# Designing a nanobody against Cas6

The target is the CRISPR-associated endonuclease Cas6 from Methanobrevibacter.

Target sequence: MDHTHYSIEEKIIREKEVDVNTSNEEYHYKFITPWLALNTQNFKKYNNLDDWKEKKLFLNKILIGNILSMAKGLGIIVNRRIYVKTHLEPVSVNYKSVKMLGFTGEFKVRFKIPDYFGFGKGVSQGFGSVKQIIDEE

Starting nanobody, numbered sequentially along the chain: QVQLAETGGGLVQPGGARTLSCAASESISSFFAMGWYRQAPGKPRELVAEIFRSGYTKYGDSLKGRFTISRDNAANTVNLQMNNLAPEDTALYYCNAGRRRGGTIEEYWGQGTQVTVSS

Structure prediction before any mutation:
Amino acid sequence: MDHTHYSIEEKIIREKEVDVNTSNEEYHYKFITPWLALNTQNFKKYNNLDDWKEKKLFLNKILIGNILSMAKGLGIIVNRRIYVKTHLEPVSVNYKSVKMLGFTGEFKVRFKIPDYFGFGKGVSQGFGSVKQIIDEE
Amino acid sequence: QVQLAETGGGLVQPGGARTLSCAASESISSFFAMGWYRQAPGKPRELVAEIFRSGYTKYGDSLKGRFTISRDNAANTVNLQMNNLAPEDTALYYCNAGRRRGGTIEEYWGQGTQVTVSS
């Protein structure tokens, strides 16, 4: 007897339904712990940018990459371009006794992210966790 | 229009100290970052220091340890403390500030204040 919960047809339908690009809704998130976005190589690139606009666009690119990596890990097919709008600020954090550059703040994206999902370095230590902000007014 | 005004420039002896101050026409809390840049004759403008609303600071590579940037919210200024000045620190020092407007960044600059370090 087959040990799976689904027929072949249901598996195909379910894989197609994992494409969550069914909403134009923009979701609002906050990093509730600092996002350790930069590896050593990207840190050098980031620090060589003198323009705040270029730094913002650089972080946007990294965040999009993190979201796409999350989608791949969750089995979600992303067949359209993802854009983010970020309001992030740098902070100094300690990670395993090393001072590192992290980022706090908020972002908006047309992609549903599970609450408390973690991005970047140090997720197992609680860094980079996000939570949806629900506007209360 | 946002206006930034630098003060504190002038002539100083080598090894001396000086504080530059940048006053803004609007609350400095409205900017996500403010900073100091300098330009010596015949050289490109370079970062001296910047401070973000979070308190995070970054300094130019060759300036670590001698210069300190800080916010004074009561005075509505961003200050640059410069210690152990040398002739190579002679430059026109500019303040700037950044504000987020939707998906873009607006950048404002002061007219600059001259610091001259002479023997």

All structures and outcomes here are model predictions, and none has been tested in the lab.

## CDR1 and CDR2 beside the target helices

F32N, placed in the starting design, is predicted to shift binding sharply for the worse. The binder's Phe32 rests against the target's Trp52, and with asparagine there the model finds no reliable pose. A small polar amide is probably a poor replacement for a ring against tryptophan. The starting design remains the current lead.

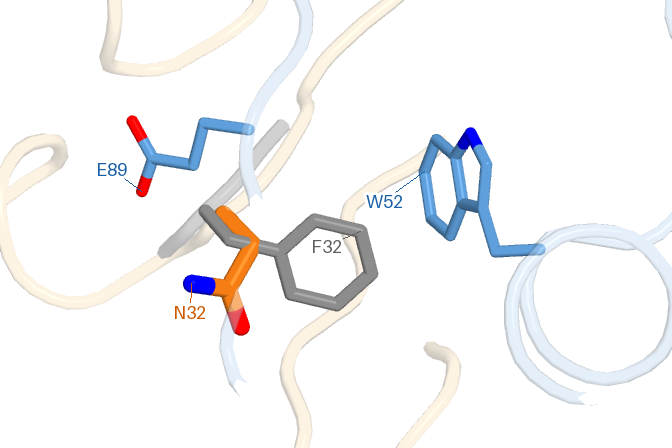
F32N laid onto the earlier pose near target Trp52 and Glu89, with the old side chain gray, the new one orange and target residues blue. The close-ups each come from a single predicted structure, whose polar contacts are dashed; a bond that most other predictions lack is treated as absent in the text.

The variant with A33Y and K58L is seemingly a far weaker binder, and is dropped. The binder's Ala33 touches target Trp52, while its Lys58 hydrogen-bonds to the backbone of target Asn47. Tyrosine may crowd the tryptophan, and leucine cannot make that bond, but the variant has no dependable pose to show which matters.

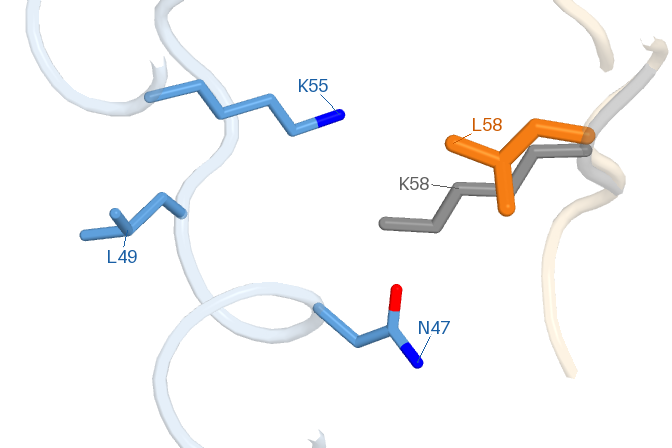
K58L laid onto the earlier pose, with target Asn47, Leu49 and Lys55.

## CDR3 and the target strands

Next comes G103W. Verdict: a predicted gain. The binder's Gly103 only grazes target Lys56. Tryptophan spreads across the target's His28, Lys85, Thr86, His87, Glu106, Phe107 and Lys108, and its backbone hydrogen-bonds to Lys56. The broad ring probably covers strand surface that glycine leaves bare, including the greasy stems of charged side chains. Binder Arg100 also no longer sits near the like charge of target Lys56. This variant becomes the current lead.

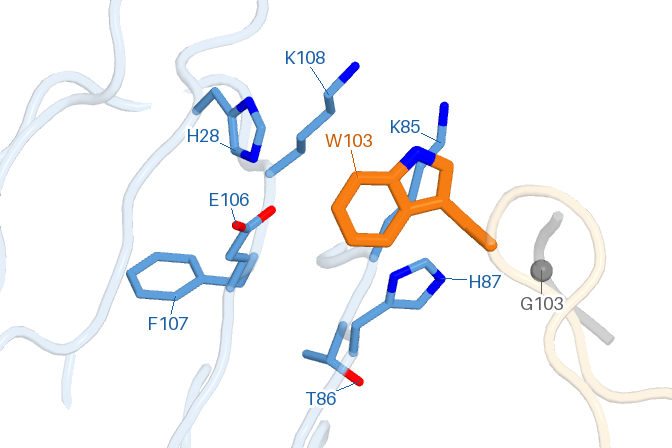
G103W with target His28, Lys85, Thr86, His87, Glu106, Phe107 and Lys108.

If K58T and R100K are applied, binding is expected to go down. At binder position 58, threonine hardly reaches target Asn47, losing lysine's backbone hydrogen bond. Binder Lys100 still leans on target His87, but lacks arginine's salt bridge to Glu89 and hydrogen bond to the Leu88 backbone. Keeping the charge does not keep the contacts here, though either substitution could explain the decline. Neither is kept.

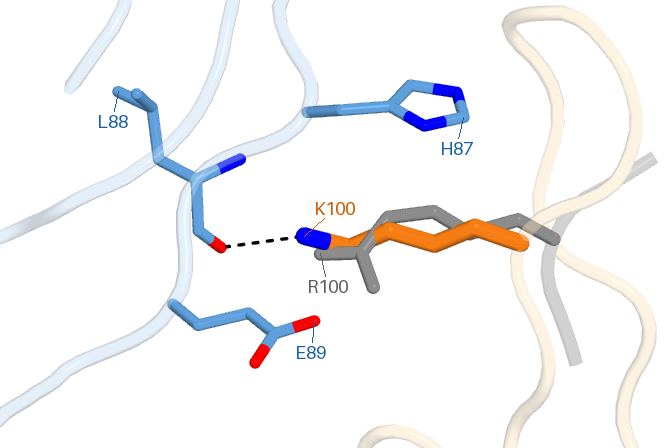
R100K with target His87, Leu88 and Glu89.

G98L and W103G, placed in the current lead, shift predicted binding strongly downward, leaving no credible pose. The binder loses Trp103's contacts with the strands, and leucine replaces a glycine that just brushes target Trp52. Since the starting design docks with Gly103, Leu98 appears to do harm of its own, perhaps through its bulk. The lead is unchanged.

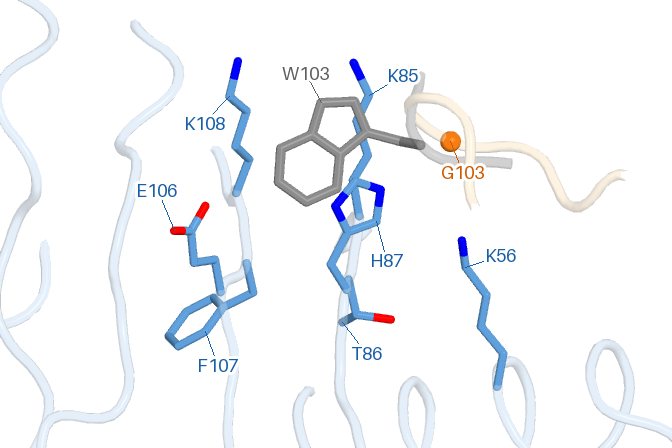
W103G laid onto the earlier pose, with target Lys56, Lys85, Thr86, His87, Glu106, Phe107 and Lys108.

## CDR2 around target Pro90

Modelled with the target, the R53T and Y56W variant looks like a weaker binder. Threonine gives up the salt bridge from binder Arg53 to target Glu89. Tryptophan at binder position 56 keeps tyrosine's contacts with target Pro90 and Leu101 but misses Val91, so the larger ring reaches nothing new. Either loss may contribute, and both substitutions are set aside.

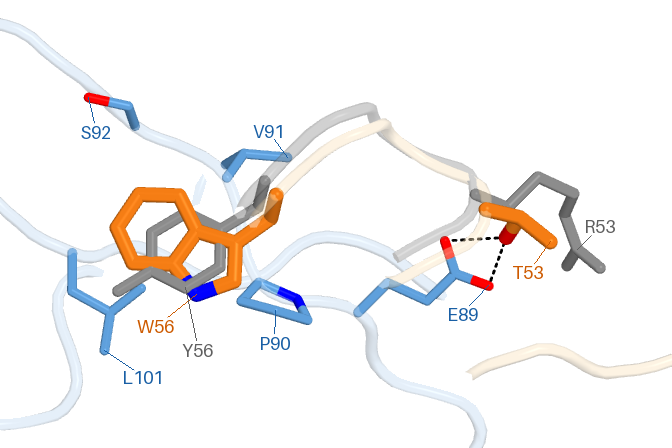
Y56W and R53T with target Glu89, Pro90, Val91, Ser92 and Leu101.

The next round scores F52D. Verdict: a large predicted loss. The binder's Phe52 lies against both Trp52 and Pro90 of the target, and the aspartate variant cannot be placed with confidence. Putting a charge between these nonpolar rings is probably costly, so phenylalanine stays.

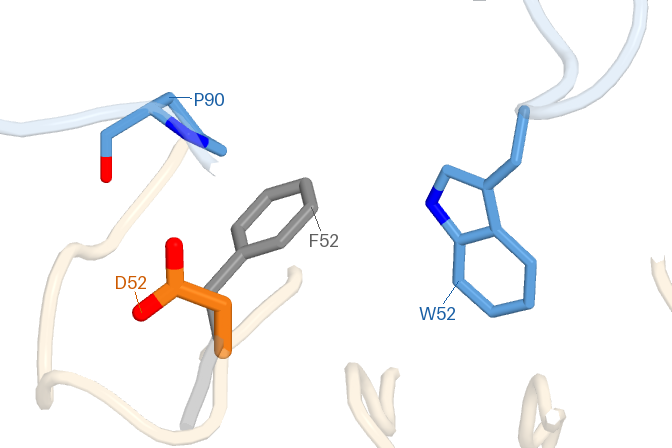
F52D laid onto the earlier pose, with target Trp52 and Pro90.

## The base of CDR3

If A97M is applied, predicted binding stays about flat. Like alanine, methionine at binder position 97 scarcely meets target Trp52, suggesting that the extra length adds nothing to the interface. Binder Arg100 loses its hydrogen bond to target Leu88 with no evident penalty. The lead keeps alanine.

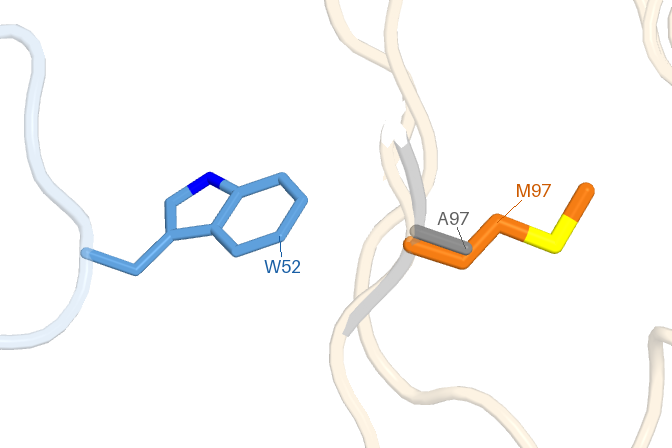
A97M with target Trp52.

N96T and G98S, placed in the current lead, leave predicted binding roughly where it was. Binder Asn96 lies against target Trp52 and Gly98 skims it, whereas neither replacement holds a steady contact. Binder Ala33 also loses Trp52, but Phe32 picks up target His87 and Glu89, so the changes may offset each other. The pair is not carried forward.

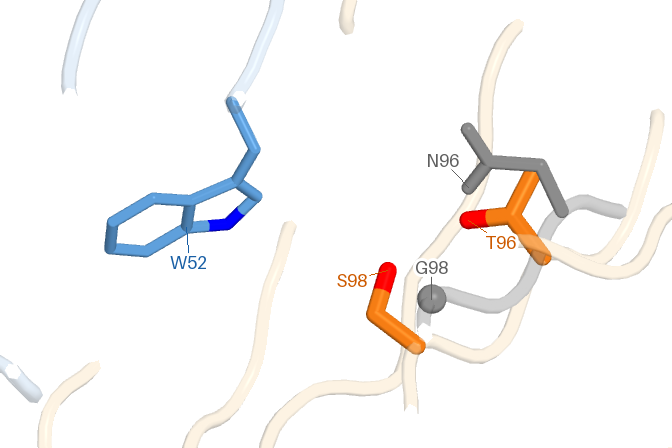
N96T and G98S with target Trp52.

## Around target Glu89

The modelled S54R and R100S variant appears to bind far more weakly. Binder Arg54 forms a salt bridge with target Glu89 and touches Val91, but loses serine's hydrogen bond to the Pro90 backbone. Binder Ser100 retains only target His87, dropping arginine's links to Leu88 and Glu89. Moving the salt bridge to another loop does not seem to make up for these losses, and the lead stands.

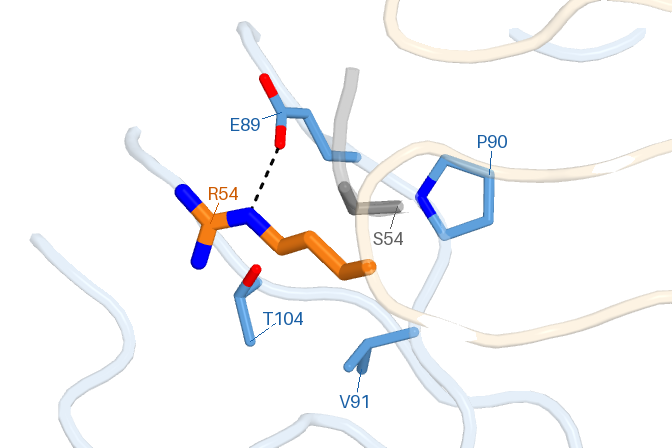
S54R with target Glu89, Pro90, Val91 and Thr104.

Now R100F is scored alone. Verdict: a steep predicted loss. Phenylalanine still contacts target His87 and Glu89, but can form neither the salt bridge nor the bond to Leu88. Elsewhere, hydrogen bonds from binder Glu50 to target Trp52 and binder Lys58 to target Asn47 disappear. Packing alone seems insufficient beside this acidic spot, so Arg100 is retained.

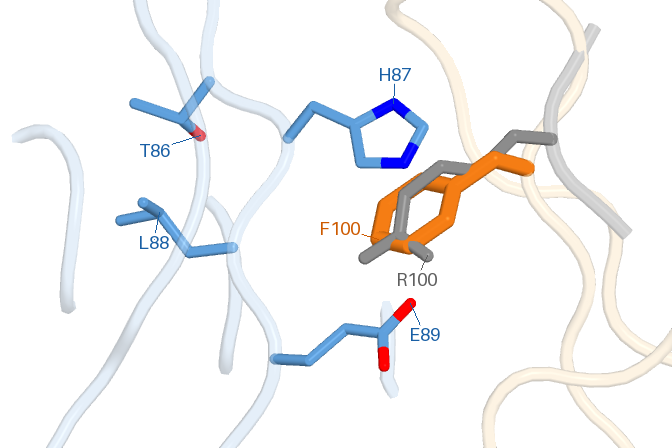
R100F with target Thr86, His87, Leu88 and Glu89.

## The rim of target Trp52

If E50Q and N96I are applied, binding is expected to go up. Binder Glu50 hydrogen-bonds to target Trp52 and forms a salt bridge with Lys55. Glutamine instead packs against Trp52 and hydrogen-bonds to Lys55 and the backbone of target Asp50, which also gains a salt bridge from binder Lys58. Binder Ile96 keeps asparagine's contact with Trp52.

A neutral amide may sit more easily near the target's acidic loop, and isoleucine may suit the tryptophan better, but their effects cannot be separated. Both enter the current lead.

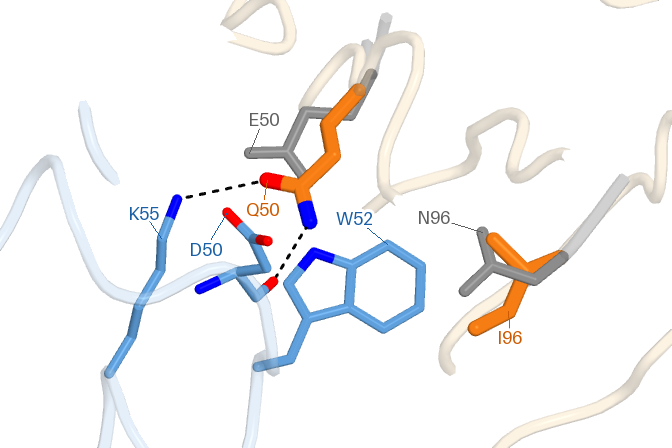
E50Q and N96I with target Asp50, Trp52 and Lys55.

A97G and E107D, placed in the new lead, make little difference to predicted binding. Binder position 97 remains barely in touch with target Trp52. Binder Asp107 adds a hydrogen bond to Trp52 and a salt bridge to target Lys53, while staying near the like charge of Asp51, as glutamate does. The contacts do not explain why this brings no benefit. Neither substitution is kept.

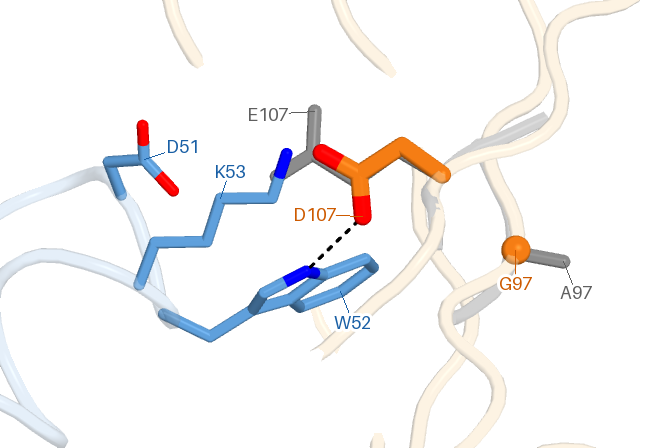
E107D and A97G with target Asp51, Trp52 and Lys53.

In the modelled complex, the G98K variant is seemingly a much weaker binder. Lysine reaches target Trp52 as glycine hardly does, but binder Ala33 loses that residue, and binder Leu47 and Gln50 lose their contacts with target Asp50. The long side chain probably pushes its neighbors out of place. Gly98 stays.

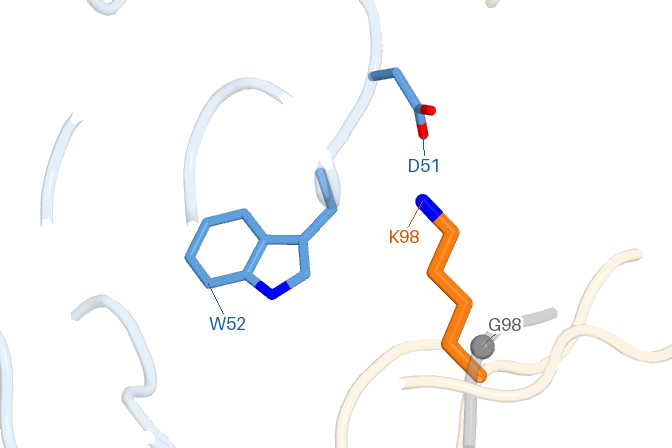
G98K with target Asp51 and Trp52.

## CDR1 and CDR2 between helix and strand

This round scores F32E with S54N. Verdict: a large predicted loss. Binder Glu32 leaves target Trp52 for His87. Binder Asn54 keeps the hydrogen bond to the target's Pro90 backbone but trades Val91 for Glu89. Binder Phe52 also comes off Trp52, and Arg53 loses its salt bridge. The result fits a need for a ring at position 32, though S54N may share the blame. Both are discarded.

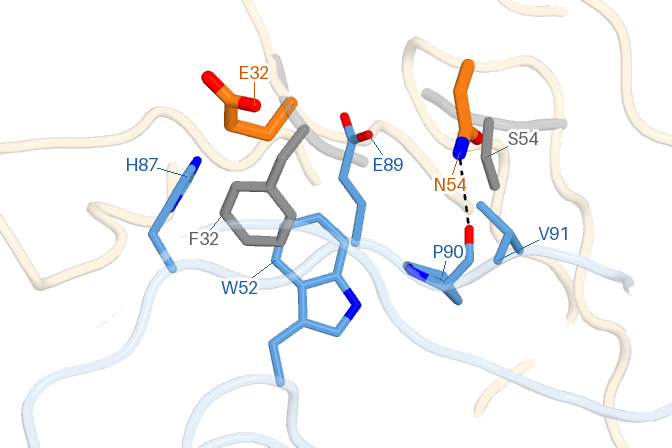
S54N and F32E with target Trp52, His87, Glu89, Pro90 and Val91.

## What Cas6 wants from a binder

The best design carries G103W, E50Q and N96I. It has a confidently modelled interface and is predicted to bind far better than the start.

Final sequence: QVQLAETGGGLVQPGGARTLSCAASESISSFFAMGWYRQAPGKPRELVAQIFRSGYTKYGDSLKGRFTISRDNAANTVNLQMNNLAPEDTALYYCIAGRRRGWTIEEYWGQGTQVTVSS

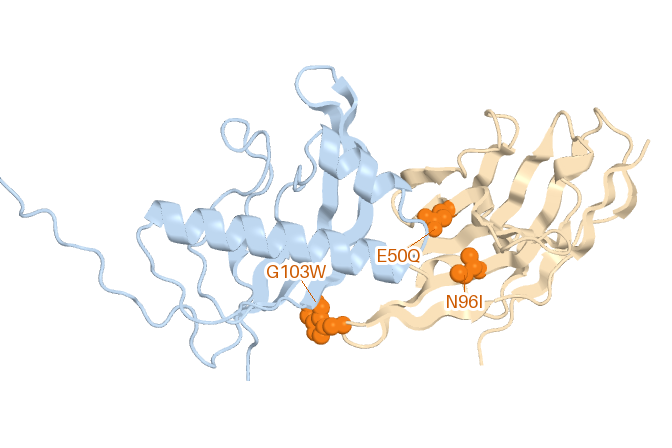
The final complex, with the target pale blue, the binder pale orange and the side chains that differ from the start as orange spheres.

The predictions favor a largely nonpolar collar around the target's Trp52, made of binder Phe32, Ala33, Phe52, Ile96 and Ile105. They also favor a broad aromatic side chain at binder position 103, where tryptophan covers the strands around target His87 and Phe107.

Around these patches, the favored binder has Gln50, paired with Ile96, and Lys58 facing the target's Asn47, Asp50 and Lys55. Its Arg53 meets target Glu89, while Ser54 and Tyr56 flank Pro90. Arginine is also preferred at binder position 100, although it touches only target His87 in the final model, so the reason remains uncertain.

The predictions argue against polar or charged replacements for the binder's Phe32 and Phe52, against giving up Arg100, and against bulky residues at position 98, where glycine or perhaps serine fits. Position 97 seems tolerant but offers little to gain.